Designing a minibinder for Pseudomonas acylphosphatase

The target is an acylphosphatase from Pseudomonas, a small enzyme that hydrolyses acyl phosphates.

Target sequence: MSRFTMHACVRGRVQGVGFRHATVQQASKLGIVGWVRNLPDGSVECLITGPQQAIDDMTDWLRTGPERAGVDSLELIARELQEFDRFEQR

The starting minibinder has 93 residues: MSKKINELYNKVWRLWILLQLYRPDLKGIHSKFSNDILALRSEFRKSKNPEKKIKILKKMIKYIKKALKLMDKESEEFKKAIEKKLKKIEKEL

Folding the sequences together gives this model.
């Protein structure tokens, strides 16, 4: 099964609302590997790797995030395949 | 019919991914259409109506074609290859 890597940038009220923790939980549930981190400009950045169905489910979730988040936009760009042992909060 | 439509969706989506991987330096083009294509993908995955799903796929193909038009002269072989694949998909819709 083919695996893909996507870079995601999430903007809106996405820091200080449990976004990174929720992202780790969702990625674990879907079998996604990679990482998530806060950026100084207030956005949340992540790199996600997995099969296409898992990536589709993960990126649909990122458009909304956890209940307390207010996602204004999601930028999603393909990257060269990168593998990780797990999904980490950074 | 539903299985066939999902197969065509996977092909269209993977062509969009290939375009991004081929020319990652064209970030302005990818960014311009990314939100629209993501919204269409979300509508496709939520819809249960085969006719609506086909309309959504046709819109996604239109966006890919617009992105191809913005590619430079050096990308002509890649553009032709993608256009050929899109024509095959359109014949099956």
């Amino acid at each position: 099964m083919s695996r893909f890597t996507m870079h995601a940038c999430v903007r809106g009220r996405v820091q200080g609302v449990g976004f990174r923790h929720a992202t780790v939980q969702q990625a674990s549930k879907l079998g996604i590997v990679g990482w998530v981190r806060n950026l100084p400009d207030g956005s949340v950045e992540c790199l996600i790797t997995g099969p296409q169905q898992a990536i589709d489910d993960m990126t649909d979730w990122l458009r909304t995030g956890p209940e307390r988040a207010g996602v204004d936009s999601l930028e999603l760009i393909a990257r060269e395949l990168q593998e990780f042992d797990r999904f980490e909060q950074r | 019919m539903s299985k066939k439509i999902n197969e065509l969706y996977n092909k269209v989506w993977r062509l969009w991914i290939l375009l991004q991987l081929y020319r990652p330096d064209l970030k302005g083009i990818h960014s311009k259409f990314s939100n629209d294509i993501l919204a269409l993908r979300s509508e496709f995955r939520k819809s249960k109506n085969p006719e609506k799903k086909i309309k959504i796929l046709k819109k996604m193909i239109k966006y890919i074609k617009k992105a191809l038009k913005l590619m430079d002269k050096e990308s002509e072989e890649f553009k032709k290859a993608i256009e050929k694949k899109l024509k095959k998909i359109e014949k099956e819709l």

The target's site combines a helical stretch from Gln52 to Arg63, strands carrying Phe4, Met6 and Leu74 through Ala78, and a loop with Arg79 and Glu80. The binder faces it with its first two helices. All structures and binding outcomes here are model predictions, and experiments might disagree. Every swap is made in the binder, and each trial is compared with the parent sequence, the best design up to that point.

1. Problem: Would isoleucine 17 to lysine, lysine 27 to glutamine and leucine 38 to isoleucine improve on the parent sequence? Solution: No, a predicted setback. The variant has no reliable placement on the target. Binder Ile17 originally rests against target Phe4, and Leu38 against target Leu74 and Leu76, so a charge or altered branching may suit these greasy patches poorly.

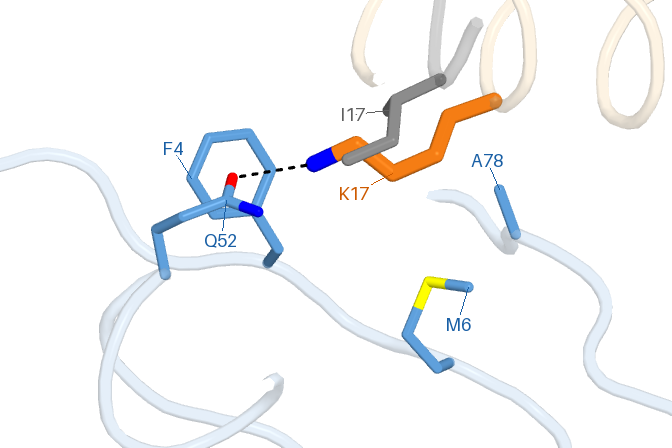
Isoleucine 17 to lysine near target Phe4, Met6, Gln52 and Ala78, with the old side chain gray, the new one orange and target residues blue. Throughout, dashed lines are the polar contacts of just the one model drawn; only those that persist from model to model count as bonds in the text.

2. Problem: What is the binding verdict on isoleucine 17 to valine, lysine 27 to glutamine and asparagine 35 to glutamine? Solution: Favorable, with stronger predicted binding. Binder Val17 keeps target Phe4 and adds Ala78, while Gln27 removes a positive charge near target Arg79. Position 35 still only grazes target Leu74. A snugger fit and less repulsion may both help, and all three swaps carry forward.

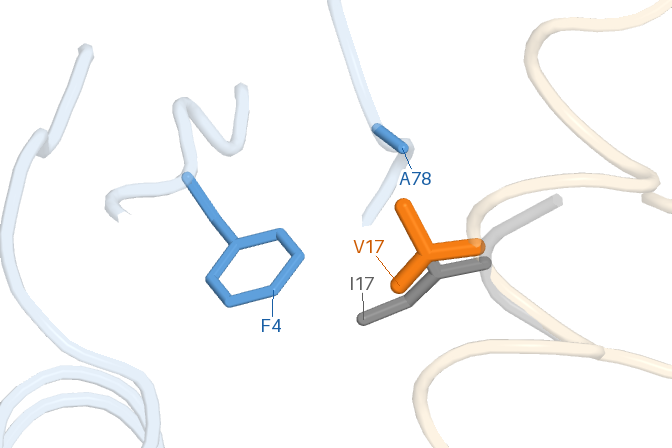
Isoleucine 17 to valine beside target Phe4 and Ala78.

3. Problem: Do tyrosine 9 to arginine, serine 34 to arginine and alanine 39 to aspartate favor or disfavor binding? Solution: They strongly disfavor predicted binding. Binder Tyr9 gives up its hydrogen bond to target Asp56, but the modelled complex is too uncertain to show what any of the new charges does.

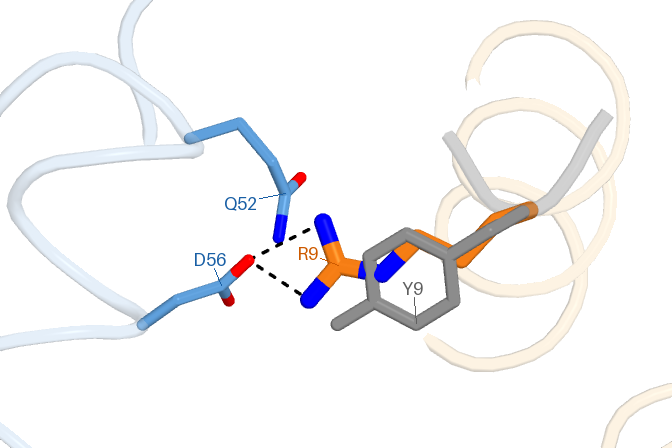
Tyrosine 9 to arginine near target Gln52 and Asp56.

4. Problem: If the binder carried only tyrosine 9 to arginine, would binding strengthen? Solution: No, it is predicted to weaken. Binder Arg9 replaces the hydrogen bond to target Asp56 with a salt bridge, while binder Arg45 loses its own bridge to that residue. Another positive partner seems to offer little to an aspartate that is already well served.

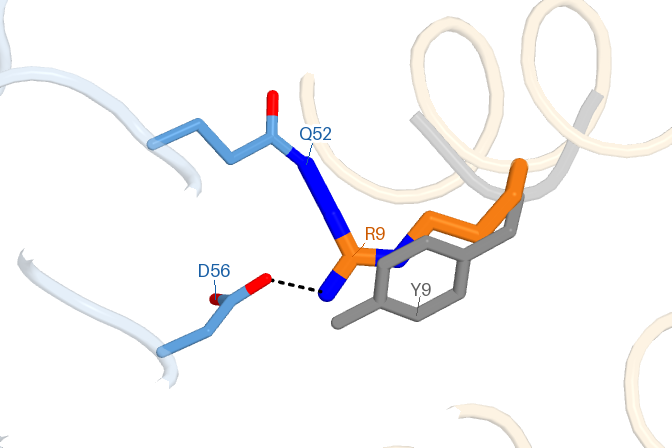
Tyrosine 9 to arginine beside target Gln52 and Asp56.

5. Problem: Can asparagine 10 to phenylalanine, glutamine 20 to glutamate, leucine 21 to histidine and serine 42 to valine together out-bind the parent sequence? Solution: No, the prediction falls far short, with no dependable binding arrangement. In the parent, binder Asn10 hydrogen-bonds to target Gln52, Gln20 bonds to the backbone of target Ala78, and Leu21 lies against target Ala78 and Arg79. Phenylalanine and charged glutamate lack the amide groups they replace, which may contribute.

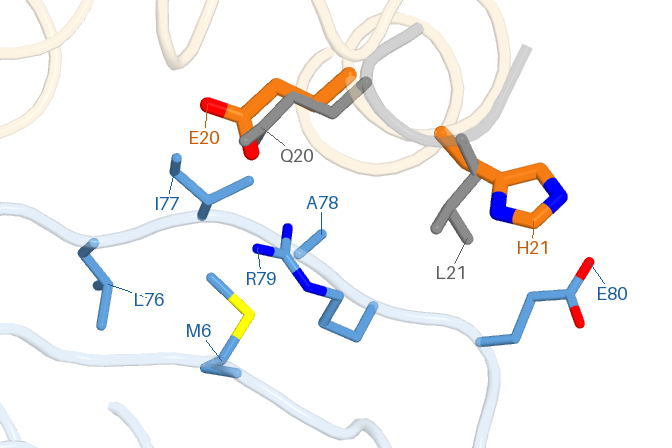
Leucine 21 to histidine and glutamine 20 to glutamate, overlaid on the parent's pose near target Ile77, Ala78 and Arg79.

6. Problem: Can I order leucine 21 to isoleucine, glutamine 27 to valine, glutamine 35 to lysine and arginine 41 to leucine without losing binding? Solution: No, predicted binding drops sharply. Leucine cannot reproduce binder Arg41's salt bridges to target Asp56 and Asp60 or its hydrogen bond to Thr59. With four swaps and an unsettled complex, however, the cause stays open.

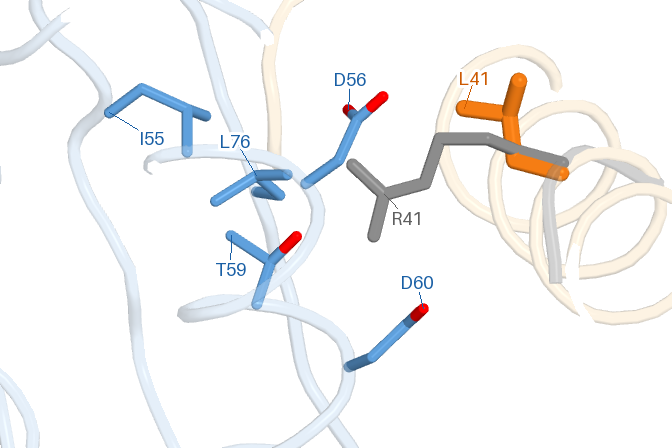
Arginine 41 to leucine, overlaid on the parent's pose near target Asp56, Thr59 and Asp60.

7. Problem: Would leucine 21 to valine, leucine 38 to asparagine and arginine 41 to glutamate improve our design? Solution: No, a large predicted setback, and the binder's position becomes uncertain. Binder Glu41 would bring negative charge toward target Asp56 and Asp60, while Asn38 would offer a polar group to target Leu74 and Leu76. Either mismatch could hurt, as could shortening residue 21.

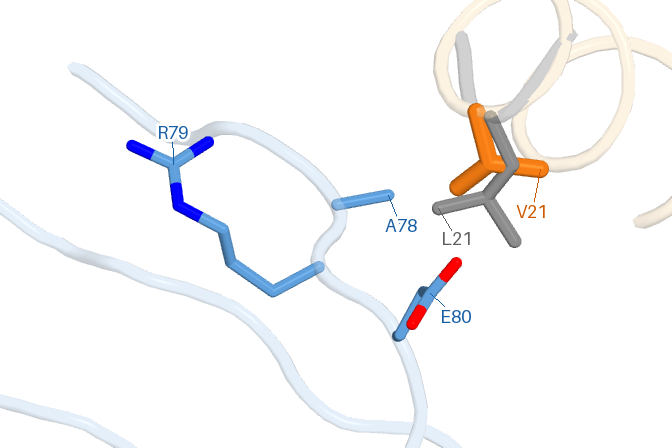
Leucine 21 to valine, overlaid on the parent's pose near target Ala78, Arg79 and Glu80.

8. Problem: What is the verdict on tyrosine 9 to glycine, leucine 21 to isoleucine and arginine 45 to leucine? Solution: Unfavorable, with far weaker predicted binding and no trustworthy docking. Binder Arg45 forms salt bridges with target Asp56, Asp57 and Asp60, which leucine cannot do. Glycine may also loosen the binder's first helix.

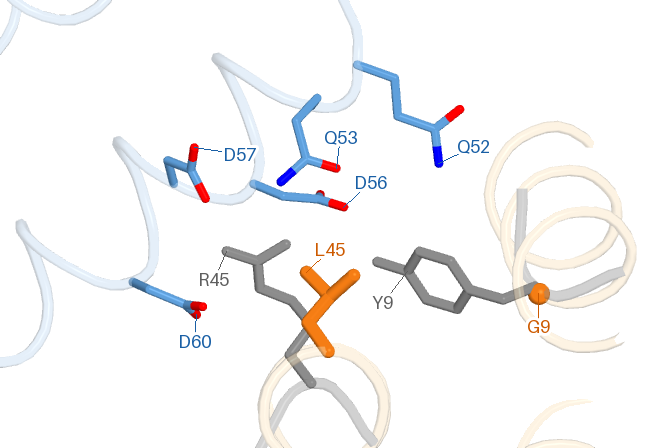
Arginine 45 to leucine and tyrosine 9 to glycine, overlaid on the parent's pose near target Gln52, Asp56, Asp57 and Asp60.

9. Problem: Do lysine 3 to glutamate, glycine 28 to glutamate, serine 34 to arginine and glutamate 83 to lysine favor or disfavor binding? Solution: They favor predicted binding. Binder Ser34 only brushes target Leu76, whereas Arg34 reaches a salt bridge with target Glu75 and leans on Ile77. The other positions make no lasting target contact, so Arg34 is the likeliest contributor, though it is not tested alone. All four swaps carry forward.

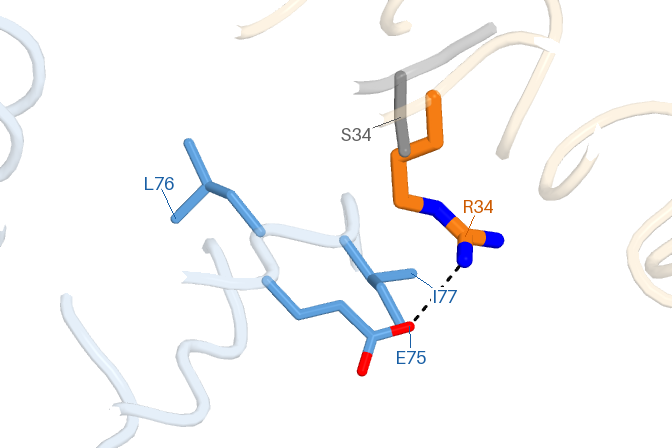
Serine 34 to arginine beside target Glu75, Leu76 and Ile77.

10. Problem: If the binder carried arginine 41 to histidine, would binding strengthen? Solution: Yes, it is predicted to get much stronger. Binder His41 gives up arginine's contacts with target Asp56 and Thr59 and only skims Arg63, and binder Arg34 loses its bridge to target Glu75. Meanwhile, binder Trp13 trades target Leu76 for Phe4 and Ile55, and binder Leu38 gains a backbone hydrogen bond with target Arg63. The compact polar ring may let both helices seat better. The swap carries forward.

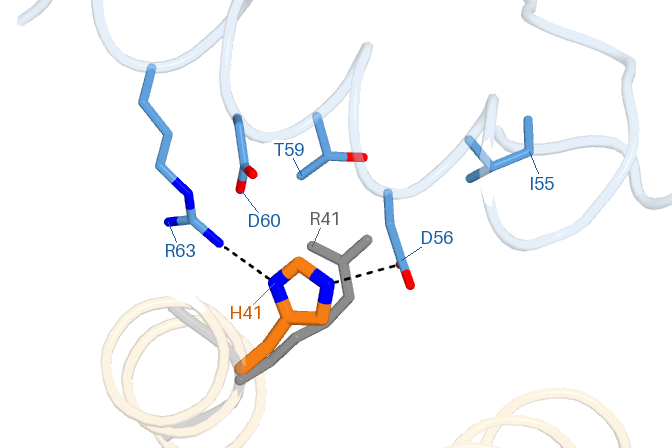
Arginine 41 to histidine near target Asp56, Thr59, Asp60 and Arg63.

11. Problem: Can tyrosine 9 to leucine, arginine 14 to asparagine, leucine 21 to methionine and leucine 38 to tryptophan out-bind the parent sequence? Solution: No, they fall far short in the prediction, leaving no clear bound arrangement. Binder Leu38 fits against target Arg63, Leu74 and Leu76, where tryptophan may be too bulky. Asn14 may also be too short to keep binder Arg14's contacts with target Phe4 and Gln52.

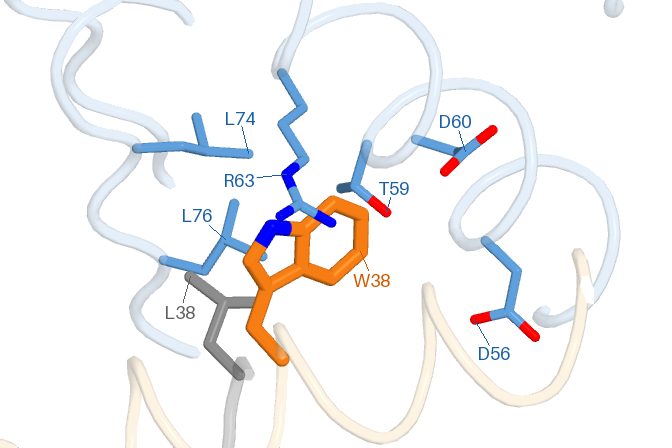
Leucine 38 to tryptophan near target Arg63, Leu74 and Leu76.

12. Problem: Can I order arginine 34 to alanine, alanine 39 to aspartate and arginine 45 to lysine without losing binding? Solution: No, expected binding drops steeply. Binder Ala34 loses target Ile77, and Lys45 holds target Asp56 but loses Asp57 and Asp60. A new salt bridge from binder Asp39 to target Arg63 does not make up the difference. Arginine's broad charged tip probably spans the aspartates better than lysine's.

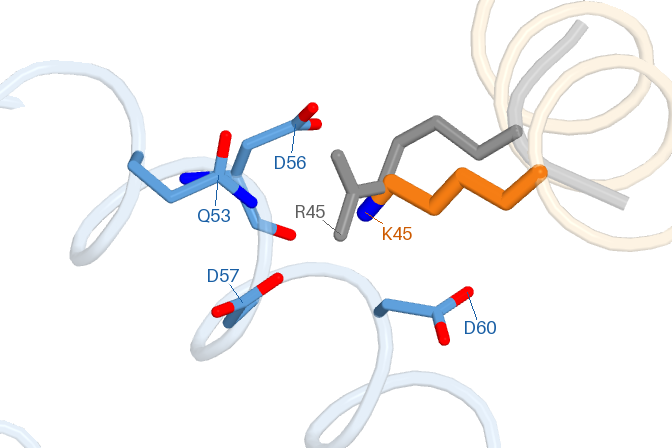
Arginine 45 to lysine beside target Asp56, Asp57 and Asp60.

13. Problem: Would arginine 14 to glutamate, leucine 18 to alanine and alanine 39 to aspartate improve on the parent sequence? Solution: No, a predicted setback. Binder Glu14 stays against target Phe4 but loses the hydrogen bond to Gln52, and binder Gln35 loses its bond to the backbone of target Leu74. Neither Ala18 nor Asp39 steadily touches the target here, making position 14 the main suspect.

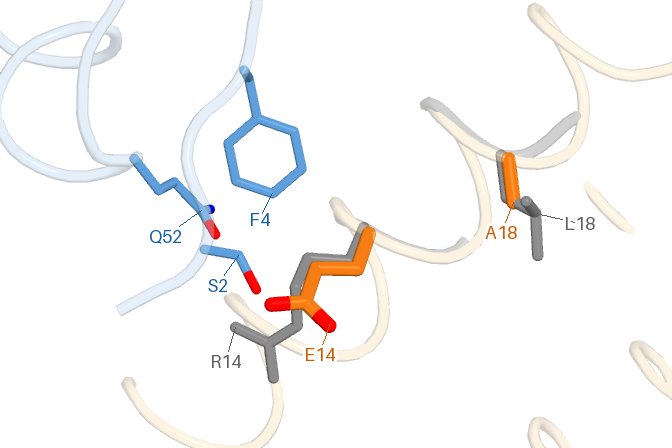
Arginine 14 to glutamate and leucine 18 to alanine, with target Ser2, Phe4 and Gln52.

14. Problem: What is the verdict on asparagine 10 to histidine, glutamine 27 to arginine and arginine 45 to histidine? Solution: Unfavorable, with much weaker predicted binding and an unresolved placement. Binder His45, short and mostly neutral, probably cannot span the target's aspartates. Arg27 also restores positive charge near target Arg79, and His10 may disturb the bond to target Gln52.

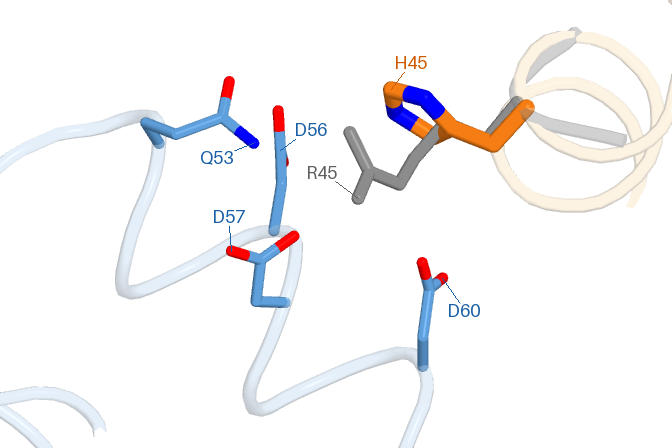
Arginine 45 to histidine, overlaid on the parent's pose near target Asp56, Asp57 and Asp60.

15. Problem: Do valine 17 to methionine, arginine 34 to serine and leucine 38 to phenylalanine favor or disfavor binding? Solution: They heavily disfavor predicted binding, and no convincing complex emerges. Larger side chains may crowd binder Val17's spot by target Phe4 and Ala78, and Leu38's by target Leu74 and Leu76. Binder Ser34 probably cannot reach target Ile77.

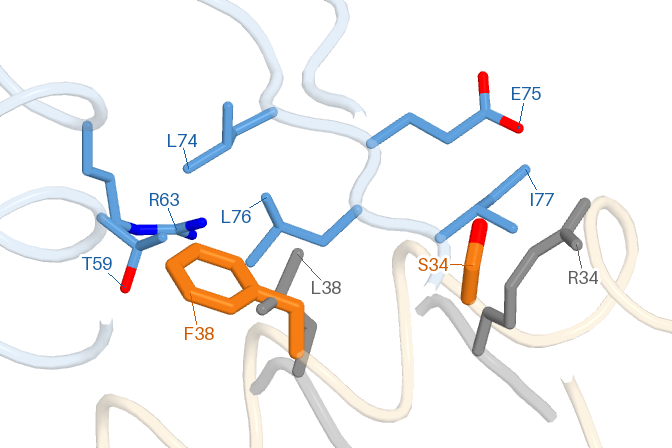
Leucine 38 to phenylalanine and arginine 34 to serine near target Leu74, Glu75, Leu76 and Ile77.

16. Problem: If the binder carried glutamine 35 to methionine, histidine 41 to phenylalanine and arginine 45 to serine, would binding strengthen? Solution: No, it is predicted to weaken greatly. Binder Ser45 loses the target's aspartates, Met35 loses the hydrogen bond to the backbone of target Leu74, and Phe41 only grazes target Asp56. The binder shifts, and its Gln20 and Leu38 lose their bonds to target Ala78 and Arg63. The missing polar anchors plausibly let it slide.

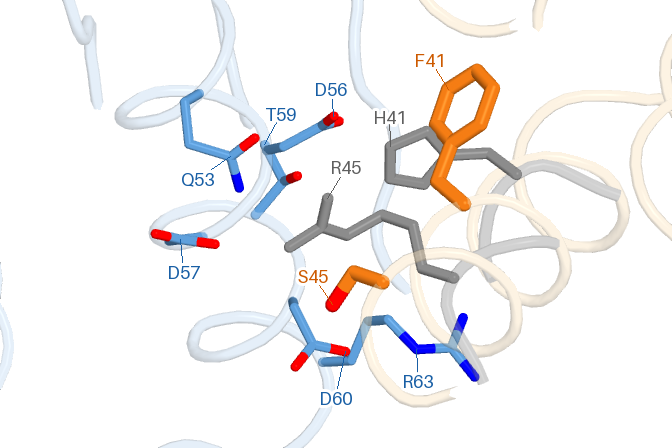
Arginine 45 to serine and histidine 41 to phenylalanine near target Asp56, Asp57, Asp60 and Arg63.

17. Problem: Can tyrosine 9 to asparagine, leucine 18 to alanine and alanine 39 to aspartate out-bind the parent sequence? Solution: Yes, they are predicted to. Binder Asn9 releases target Asp56, Ala18 makes no steady contact, and Asp39 forms a salt bridge with target Arg63. Binder Trp13 and Trp16 gain target Met6, and Asn10 adds a backbone hydrogen bond with target Gln52, although binder Leu38 loses target Arg63 and Leu74. Trial 13 shares two of these swaps, so the contrast points to adding Asn9, keeping Arg14, or both. All three carry forward.

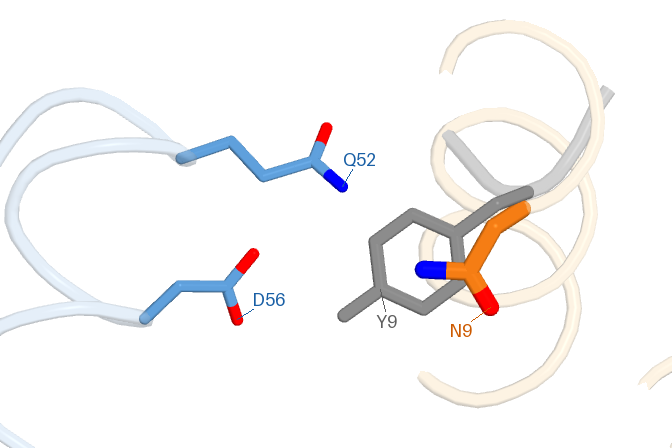
Tyrosine 9 to asparagine near target Gln52 and Asp56.

18. Problem: Can I order asparagine 9 to arginine, arginine 14 to glutamate and serine 75 to aspartate without losing binding? Solution: No, predicted binding falls a long way. Binder Arg9 again bridges to target Asp56, but Glu14 loses its hydrogen bond to target Gln52 and binder Asn10 loses its backbone bond there. Binder Ser42 also drops its bond to target Arg63, while the binder's Asp75, in a loop, makes no steady contact. The new bridge apparently cannot offset these losses.

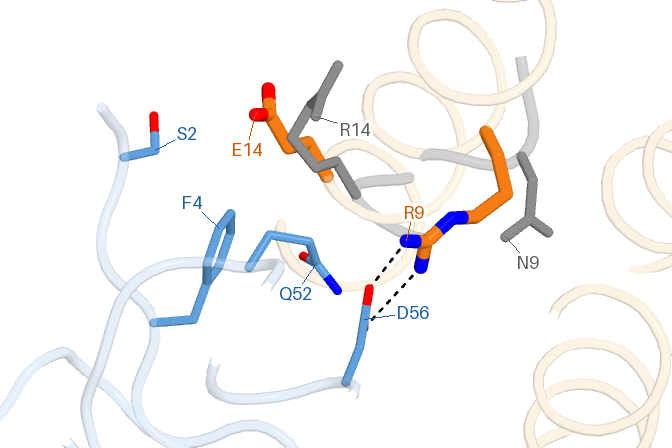
Arginine 14 to glutamate and asparagine 9 to arginine near target Phe4, Gln52 and Asp56.

19. Problem: Would arginine 14 to glutamate, glutamate 51 to lysine and methionine 60 to isoleucine improve our design? Solution: No, a predicted setback. Binder Glu14 again loses the bond to target Gln52, while binder Asn10 loses its backbone bond there, Trp13 loses target Ile55 and Trp16 loses target Met6. The other swaps lie in the third helix without steady target contact, which suggests that Arg14 helps seat the first helix.

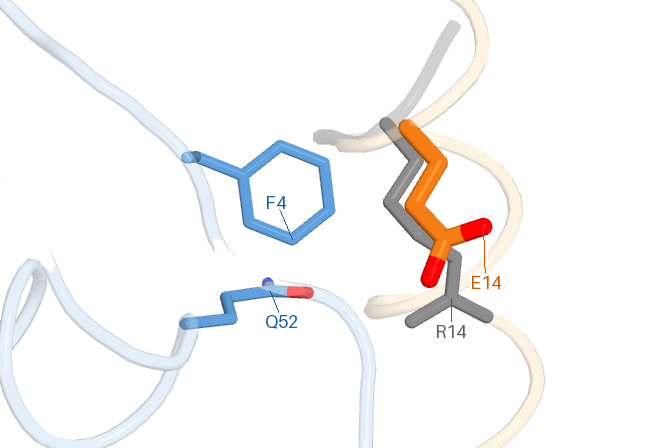
Arginine 14 to glutamate beside target Phe4 and Gln52.

The best design comes from trial 17, with a confidently modelled interface and predicted binding far better than the start: MSEKINELNNKVWRLWVALQLYRPDLQEIHSKFRQDILDLHSEFRKSKNPEKKIKILKKMIKYIKKALKLMDKESEEFKKAIKKKLKKIEKEL

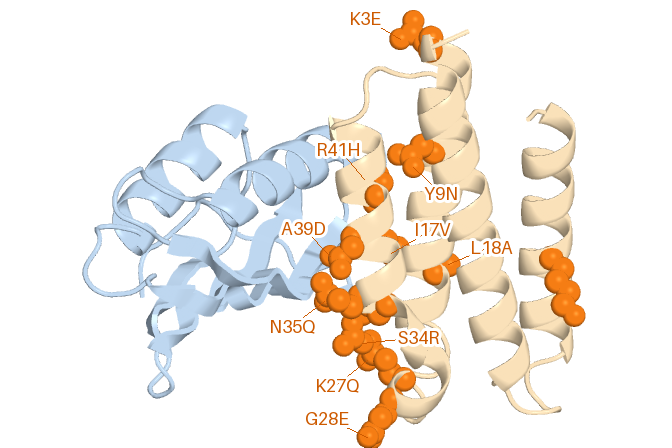
The final complex, with the target pale blue, the binder pale orange and side chains that differ from the start as orange spheres.

On the binder's first helix, the predictions favor a fitted hydrophobic surface: Trp13, Trp16, Val17 and Leu21 cover target Phe4, Met6, Ile55, Ala78 and Arg79. Hydrogen bonds flank it, from binder Asn10 and Arg14 to target Gln52, and from binder Gln20 to the backbone of target Ala78.

On the second helix, they favor Arg45 across target Asp56, Asp57 and Asp60, and compact His41, which hydrogen-bonds to target Asp56 in the final model. Binder Arg34 pairs with target Glu75, Gln35 bonds to the backbone of target Leu74, Leu38 rests on target Leu76, and Asp39 and Ser42 hold target Arg63.

The predictions argue against arginine at binder positions 9 and 41, the clearest lessons because each is tested by a single swap. Grouped swaps also caution against glutamate at 14, positive charge at 27, extra bulk at 17 or 38, and replacing Leu21, Leu38 or Arg45. An added salt bridge is best judged by what happens to the rest of the interface.